The starting design was a 69-residue minibinder directed at a protein adenylyltransferase from Methanospirillum.

Starting design: MKFTKEEKRDIVWEVIYMLKDSGRMSLEEVVEFINEMKEEVKKENPEEYPEVEDFFKSLIDFIKEKFSQ

Target: MKQENLPKLNKKVISHLSTIQKACTRHRVEKLAVFGSVLTEKGNPGDIDILVTFHDMDPVQYMHEYFGLESALEKIFNLPIDLVEENAIRNPVFREIIAESSIIVYAST

All structures and binding effects described here were predicted by computation, and none was measured in a lab.

The binder laid its first and third helices against the target helix running from Pro59 to Ser71. On binder helix 1, Lys8, Val12, Trp13, Ile16 and Leu19 covered target Pro59, Tyr62, Met63, Tyr66 and Phe67, while binder Lys5 and Lys20 formed salt bridges with target Asp56 and Glu70. Binder helix 3 brought Phe55, Ser58, Leu59, Phe62 and Phe67 against target Val60, Met63, His64 and Phe67, and binder Lys66 hydrogen-bonded to target Ser71.

Each design below was built on, and compared with, the best one so far, called the incumbent. All swaps were in the binder.

## Design 1: positions 8 and 59

A quick pass on p.Lys8Phe + p.Leu59Val predicted a large loss of binding. Binder Lys8 had rested on target Pro59, and binder Leu59 on target Met63. The variant could not be placed reliably on the target, so there were no new contacts to read. Either the bulky ring or the shorter valine may have been responsible, and neither was kept.

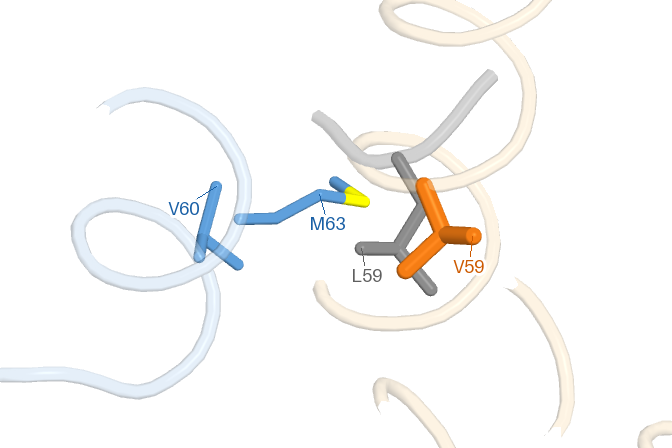
The p.Leu59Val swap near target Val60 and Met63, with the old side chain gray, the new one orange and target residues blue. Here and below, any dashes link polar atoms that lie close in one sampled model; the text goes by what most predictions agree on, which may be fewer bonds.

## Design 2: positions 13 and 23

The p.Trp13Arg + p.Gly23Pro variant seemed, in the model, to bind less strongly than the incumbent. On helix 1, Trp13 had spread across target Tyr62, Tyr66, Glu85 and Ala88, whereas arginine made only a salt bridge to Glu85. Binder loop position 23 had no lasting target contact either way. An ion pair probably replaced broad ring packing poorly, though proline could also have strained the loop. The starting design stayed.

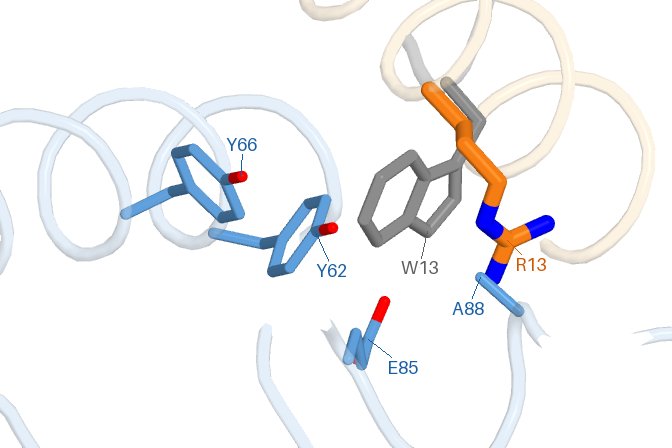
The p.Trp13Arg swap beside target Tyr62, Tyr66, Glu85 and Ala88.

## Design 3: position 5

Under p.Lys5Asn, predicted affinity went down. Asparagine, early in helix 1, still touched target Pro59 but gave up the salt bridge to target Asp56. Being short and neutral, it may have offered too little reach or charge for this acidic loop. Lysine was retained.

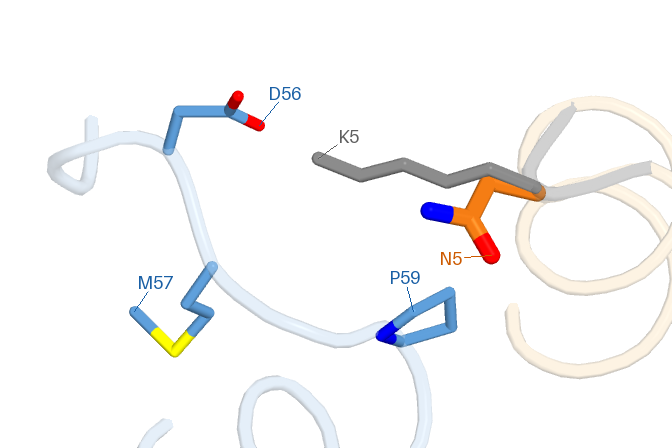
The p.Lys5Asn swap near target Asp56, Met57 and Pro59.

## Design 4: positions 62 and 63

A first look at p.Phe62Leu + p.Ile63Val predicted better binding. On helix 3, Phe62 had met target Met63, His64 and Phe67; leucine kept the first two and exchanged the last for target Val60. Binder Val63 grazed target Met63, where isoleucine had made no lasting contact.

Contacts on helix 1 changed too. Binder Val15 reached target Met63, binder Ile16 left target Phe67, and binder Lys20 moved from target Tyr66 and Glu70 to a salt bridge with target Asp82 and a hydrogen bond to the backbone of target Leu83. The smaller side chains may have let the binder settle differently. Both swaps entered the new incumbent.

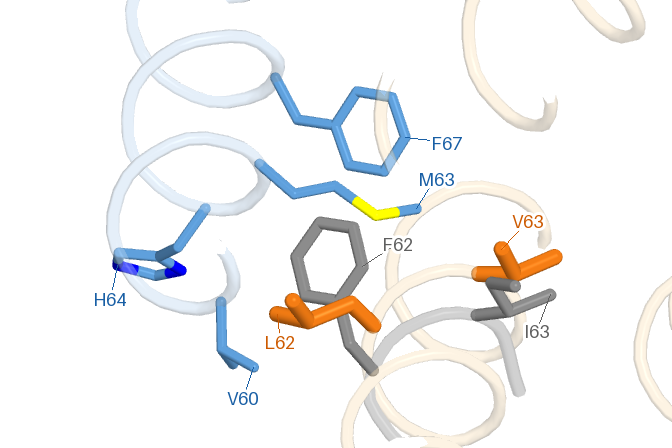
The p.Phe62Leu + p.Ile63Val swaps facing target Val60, Met63, His64 and Phe67.

## Design 5: positions 16 and 20

The p.Ile16Leu + p.Lys20His variant was predicted to bind far less strongly than the incumbent. Binder Ile16 had lain against target Tyr62 and Tyr66, and binder Lys20 had held target Asp82 and Leu83. No dependable bound arrangement emerged. Shorter, mostly neutral histidine would struggle to replace lysine's links to that strand, but leucine's different branching might also have mattered. Both were dropped.

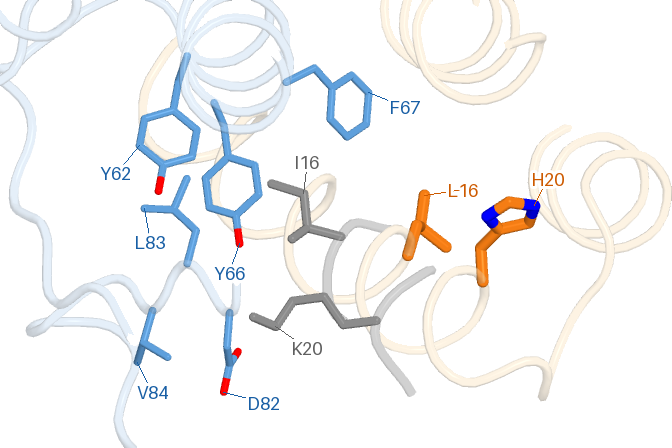
The p.Ile16Leu + p.Lys20His variant overlaid on the incumbent's pose, near target Tyr62, Tyr66, Asp82 and Leu83.

## Design 6: position 59

With p.Leu59Ile, computed affinity went up. Leucine on helix 3 had by now been only brushing target Met63, and isoleucine sat properly against it. The two are equal in size, so branching closer to the backbone probably gave a better fit to the methionine. This design became the incumbent.

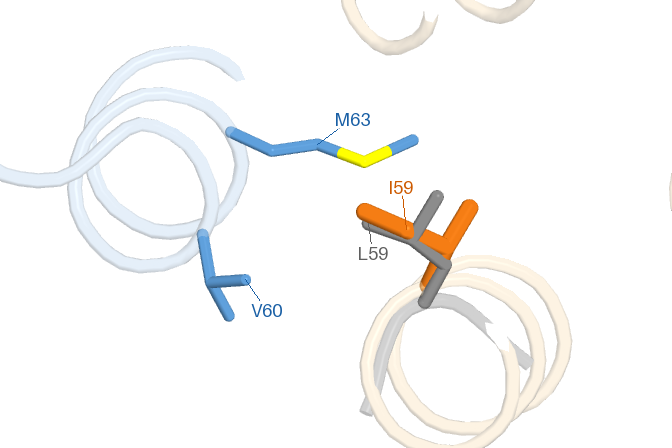
The p.Leu59Ile swap beside target Val60 and Met63.

## Design 7: positions 15 and 62

A quick pass on p.Val15Ala + p.Leu62Phe suggested a cost to predicted binding. Alanine lost the contact that binder Val15 had made with target Met63. The restored binder Phe62 added target Phe67, binder Lys20 returned to target Tyr66 and Glu70, and binder Lys66 lost a salt bridge it had acquired with Glu70. Thinner cover over the methionine, the larger ring, or both could explain the result. Neither swap was carried forward.

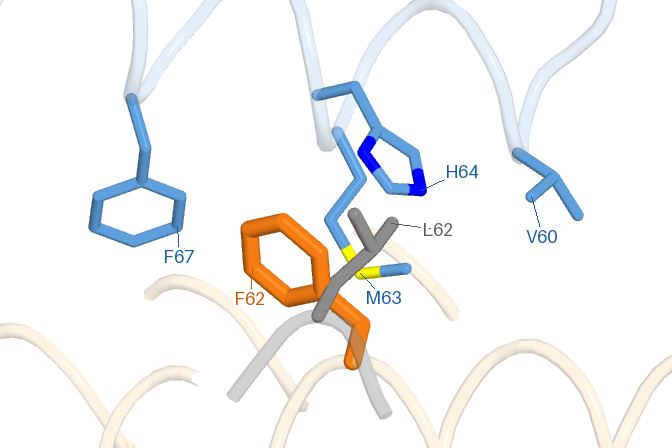
The p.Leu62Phe swap facing target Val60, Met63, His64 and Phe67.

## Design 8: positions 16 and 63

The p.Ile16Phe + p.Val63Asp variant appeared, by prediction, to bind much more weakly than the incumbent. Binder Ile16 had been touching target Met63 and Tyr66, with binder Val63 just reaching target Met63 and Phe67. The variant's position on the target was uncertain. A ring could have crowded this nonpolar patch, and a carboxylate would be costly to bury beside it. Both were discarded.

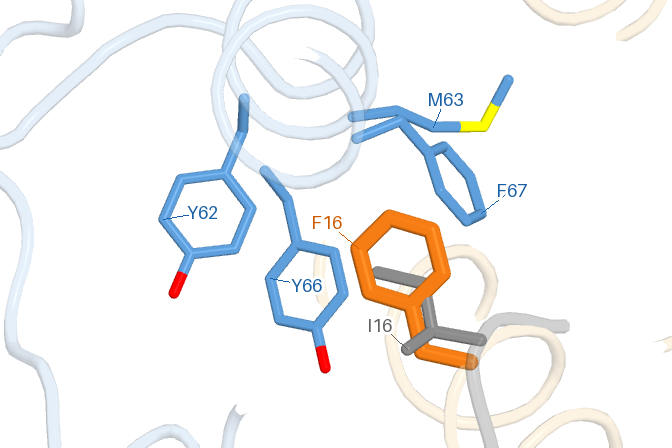
The p.Ile16Phe swap near target Tyr62, Met63, Tyr66 and Phe67.

## Design 9: positions 12 and 62

Under p.Val12Met + p.Leu62Lys, predicted affinity fell sharply. Methionine on helix 1 kept valine's partners, target Pro59, Tyr62 and Met63. Lysine on helix 3 lost target Met63 and His64 and touched only target Val60. Binder Lys20 also abandoned the target strand for target Glu70, which binder Lys66 released. Charge at a packing position was a plausible cause, though methionine's bulk could not be excluded. The incumbent stood.

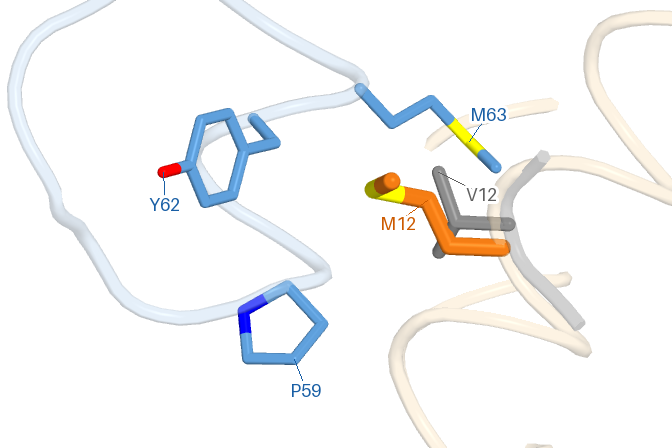
The p.Val12Met swap beside target Pro59, Tyr62 and Met63.

## Design 10: positions 9 and 66

A first pass on p.Arg9Gln + p.Lys66Arg predicted a gain in binding. On helix 1, Arg9 had only skimmed target Pro59, while glutamine lay against both Pro59 and target Tyr62. On helix 3, Arg66 kept lysine's contact with target Phe67 and its salt bridge to target Glu70. Glutamine's closer fit may have helped, as may arginine's flat, charged head, which suits both rings and carboxylates. The pair went forward as the new incumbent.

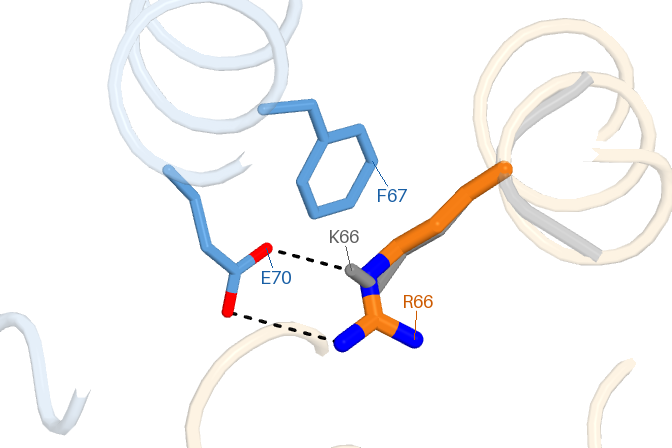
The p.Lys66Arg swap next to target Phe67 and Glu70.

## Design 11: position 13

The p.Trp13Ala variant was expected to bind less strongly than the incumbent. Binder Trp13 had hydrogen-bonded to target Tyr62 and nestled against it and target Glu85, Asn87 and Ala88. Alanine held none of these, and small gains elsewhere evidently did not compensate. This lone swap supported the earlier inference that the site needed a broad ring, and tryptophan stayed.

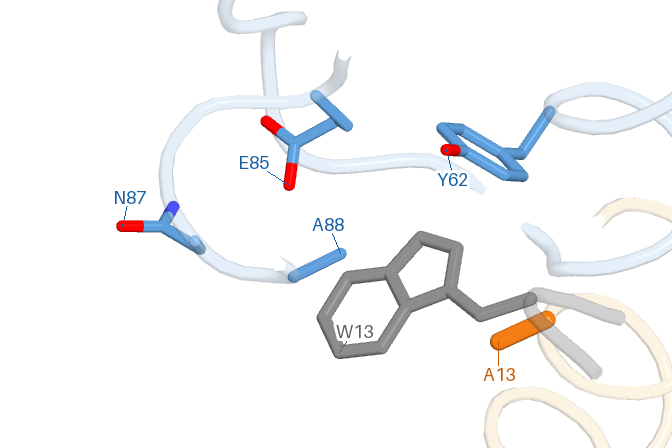
The p.Trp13Ala swap near target Tyr62, Glu85, Asn87 and Ala88.

## Design 12: positions 8 and 9

Under p.Lys8Leu + p.Gln9Phe, modelled affinity declined. Binder Leu8 still met target Pro59, and binder Phe9 added target Asp58 to glutamine's partners, although binder Trp13 lost target Asn87. The contacts did not clearly explain the drop; hydrophobic side chains may simply have suited this acidic rim poorly. Neither was adopted.

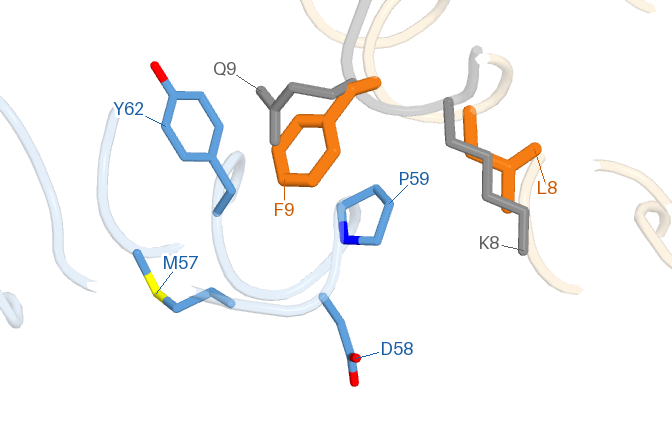
The p.Lys8Leu + p.Gln9Phe swaps around target Met57, Asp58, Pro59 and Tyr62.

## Design 13: positions 12 and 15

A quick pass on p.Val12Trp + p.Val15Met predicted severe harm to binding. Both helix 1 valines had touched target Met63, with Val12 also fitting against target Pro59 and Tyr62. The model found no trustworthy placement for the variant. The larger side chains probably overfilled a close-fitting part of the interface, and both valines remained.

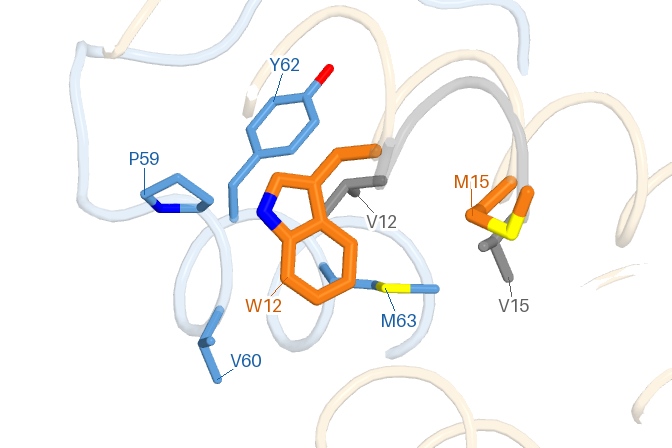
The p.Val12Trp + p.Val15Met swaps near target Pro59, Val60, Tyr62 and Met63.

## Design 14: position 59

The p.Ile59Thr variant seemed, computationally, to bind more weakly than the incumbent. Threonine still touched target Met63, so no lost partner accounted for the drop. It branches like isoleucine but is smaller and carries a hydroxyl, which likely made it a poorer neighbor for methionine. Isoleucine was kept.

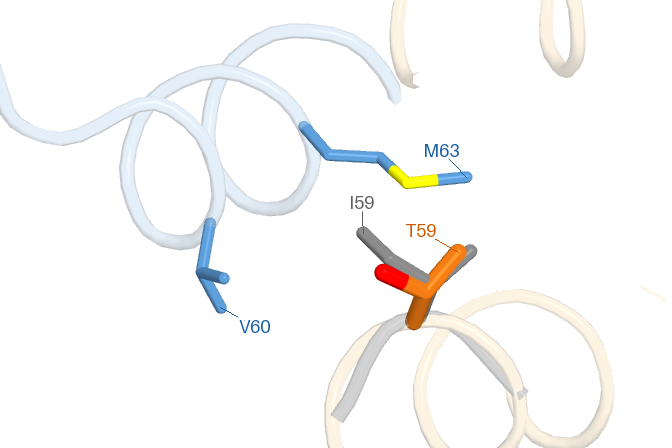
The p.Ile59Thr swap beside target Val60 and Met63.

## Design 15: positions 5 and 10

Under p.Lys5Met + p.Asp10Met, predicted affinity held about steady. Helix 1 lost salt bridges from Lys5 to target Asp56 and from Asp10 to target Arg90. Binder Met5 lay along target Asp58 and Pro59, while binder Met10 had no lasting contact. These peripheral ion pairs thus looked replaceable, perhaps because methionine, unlike the earlier asparagine, was long enough to compensate by packing. The incumbent was unchanged.

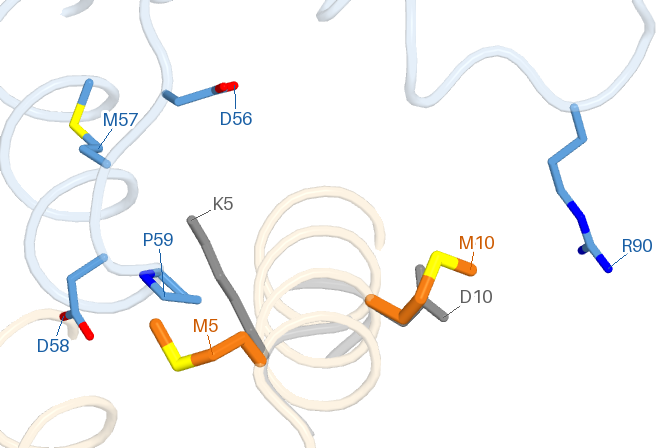
The p.Lys5Met + p.Asp10Met swaps near target Asp56, Asp58, Pro59 and Arg90.

## Design 16: positions 59 and 66

A first look at p.Ile59Leu + p.Arg66Gln predicted poorer binding. Binder Leu59 again only brushed target Met63, and neutral Gln66 stayed on target Phe67 but lost the salt bridge to target Glu70. Leucine had already trailed isoleucine on its own, so the cost of the lost charge was unclear. Both swaps were set aside.

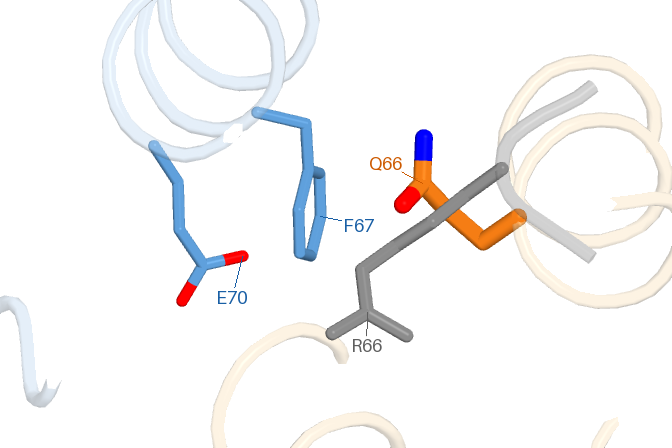
The p.Arg66Gln swap next to target Phe67 and Glu70.

## Design 17: positions 9 and 59

The p.Gln9Met + p.Ile59Leu variant was predicted to bind less strongly than the incumbent. Binder Met9 kept target Pro59 and Tyr62, and binder Leu59 this time kept target Met63. However, binder Val12 lost target Tyr62, and binder Trp13 lost both its hydrogen bond to that tyrosine and its contact with target Asn87. Either swap could have unsettled helix 1, and neither was kept.

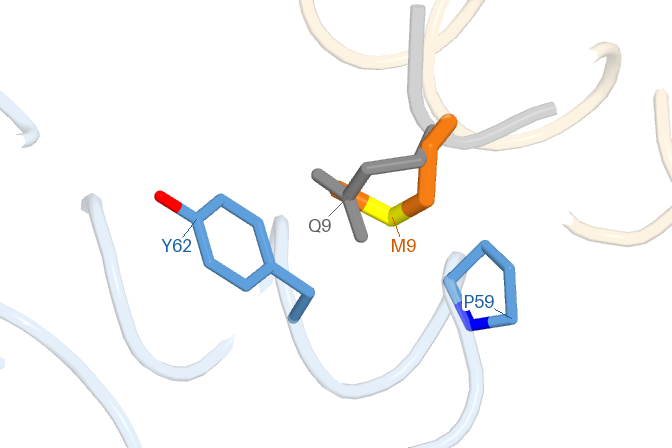
The p.Gln9Met swap beside target Pro59 and Tyr62.

## What the target wanted

Design 10 was the best overall, carrying p.Arg9Gln + p.Leu59Ile + p.Phe62Leu + p.Ile63Val + p.Lys66Arg. It had a confidently modelled interface and was predicted to bind far better than the start.

Final design: MKFTKEEKQDIVWEVIYMLKDSGRMSLEEVVEFINEMKEEVKKENPEEYPEVEDFFKSIIDLVKERFSQ

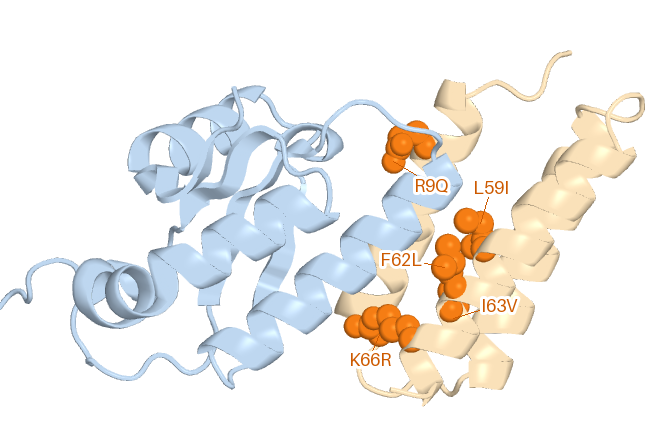
The final complex, with the target pale blue, the binder pale orange and side chains that differ from the start as orange spheres.

The predictions favored compact aliphatic side chains around target Met63 and its neighbors: binder Val12, Val15, Ile16, Ile59 and Leu62. Binder Trp13 supplied a broad ring between target Tyr62 and residues 85 to 88. Single swaps directly supported Trp13 and Ile59, while the other preferences here came from paired changes. Binder Leu19, Phe55 and Ser58 also lined the interface but were never varied.

Around that center, the favored design placed long cations near target acids, with binder Lys20 at target Asp82 and binder Arg66 at target Glu70. Binder Gln9 and Lys8 gave polar cover to target Pro59. Binder position 5 appeared to need length more than charge, and the salt bridge from binder Asp10 looked optional.

The predictions argued against extra bulk at binder positions 12, 15 and 16, charge at 62 or 63, leucine or threonine at 59, hydrophobic replacements at 8 and 9, and giving up the tryptophan at 13.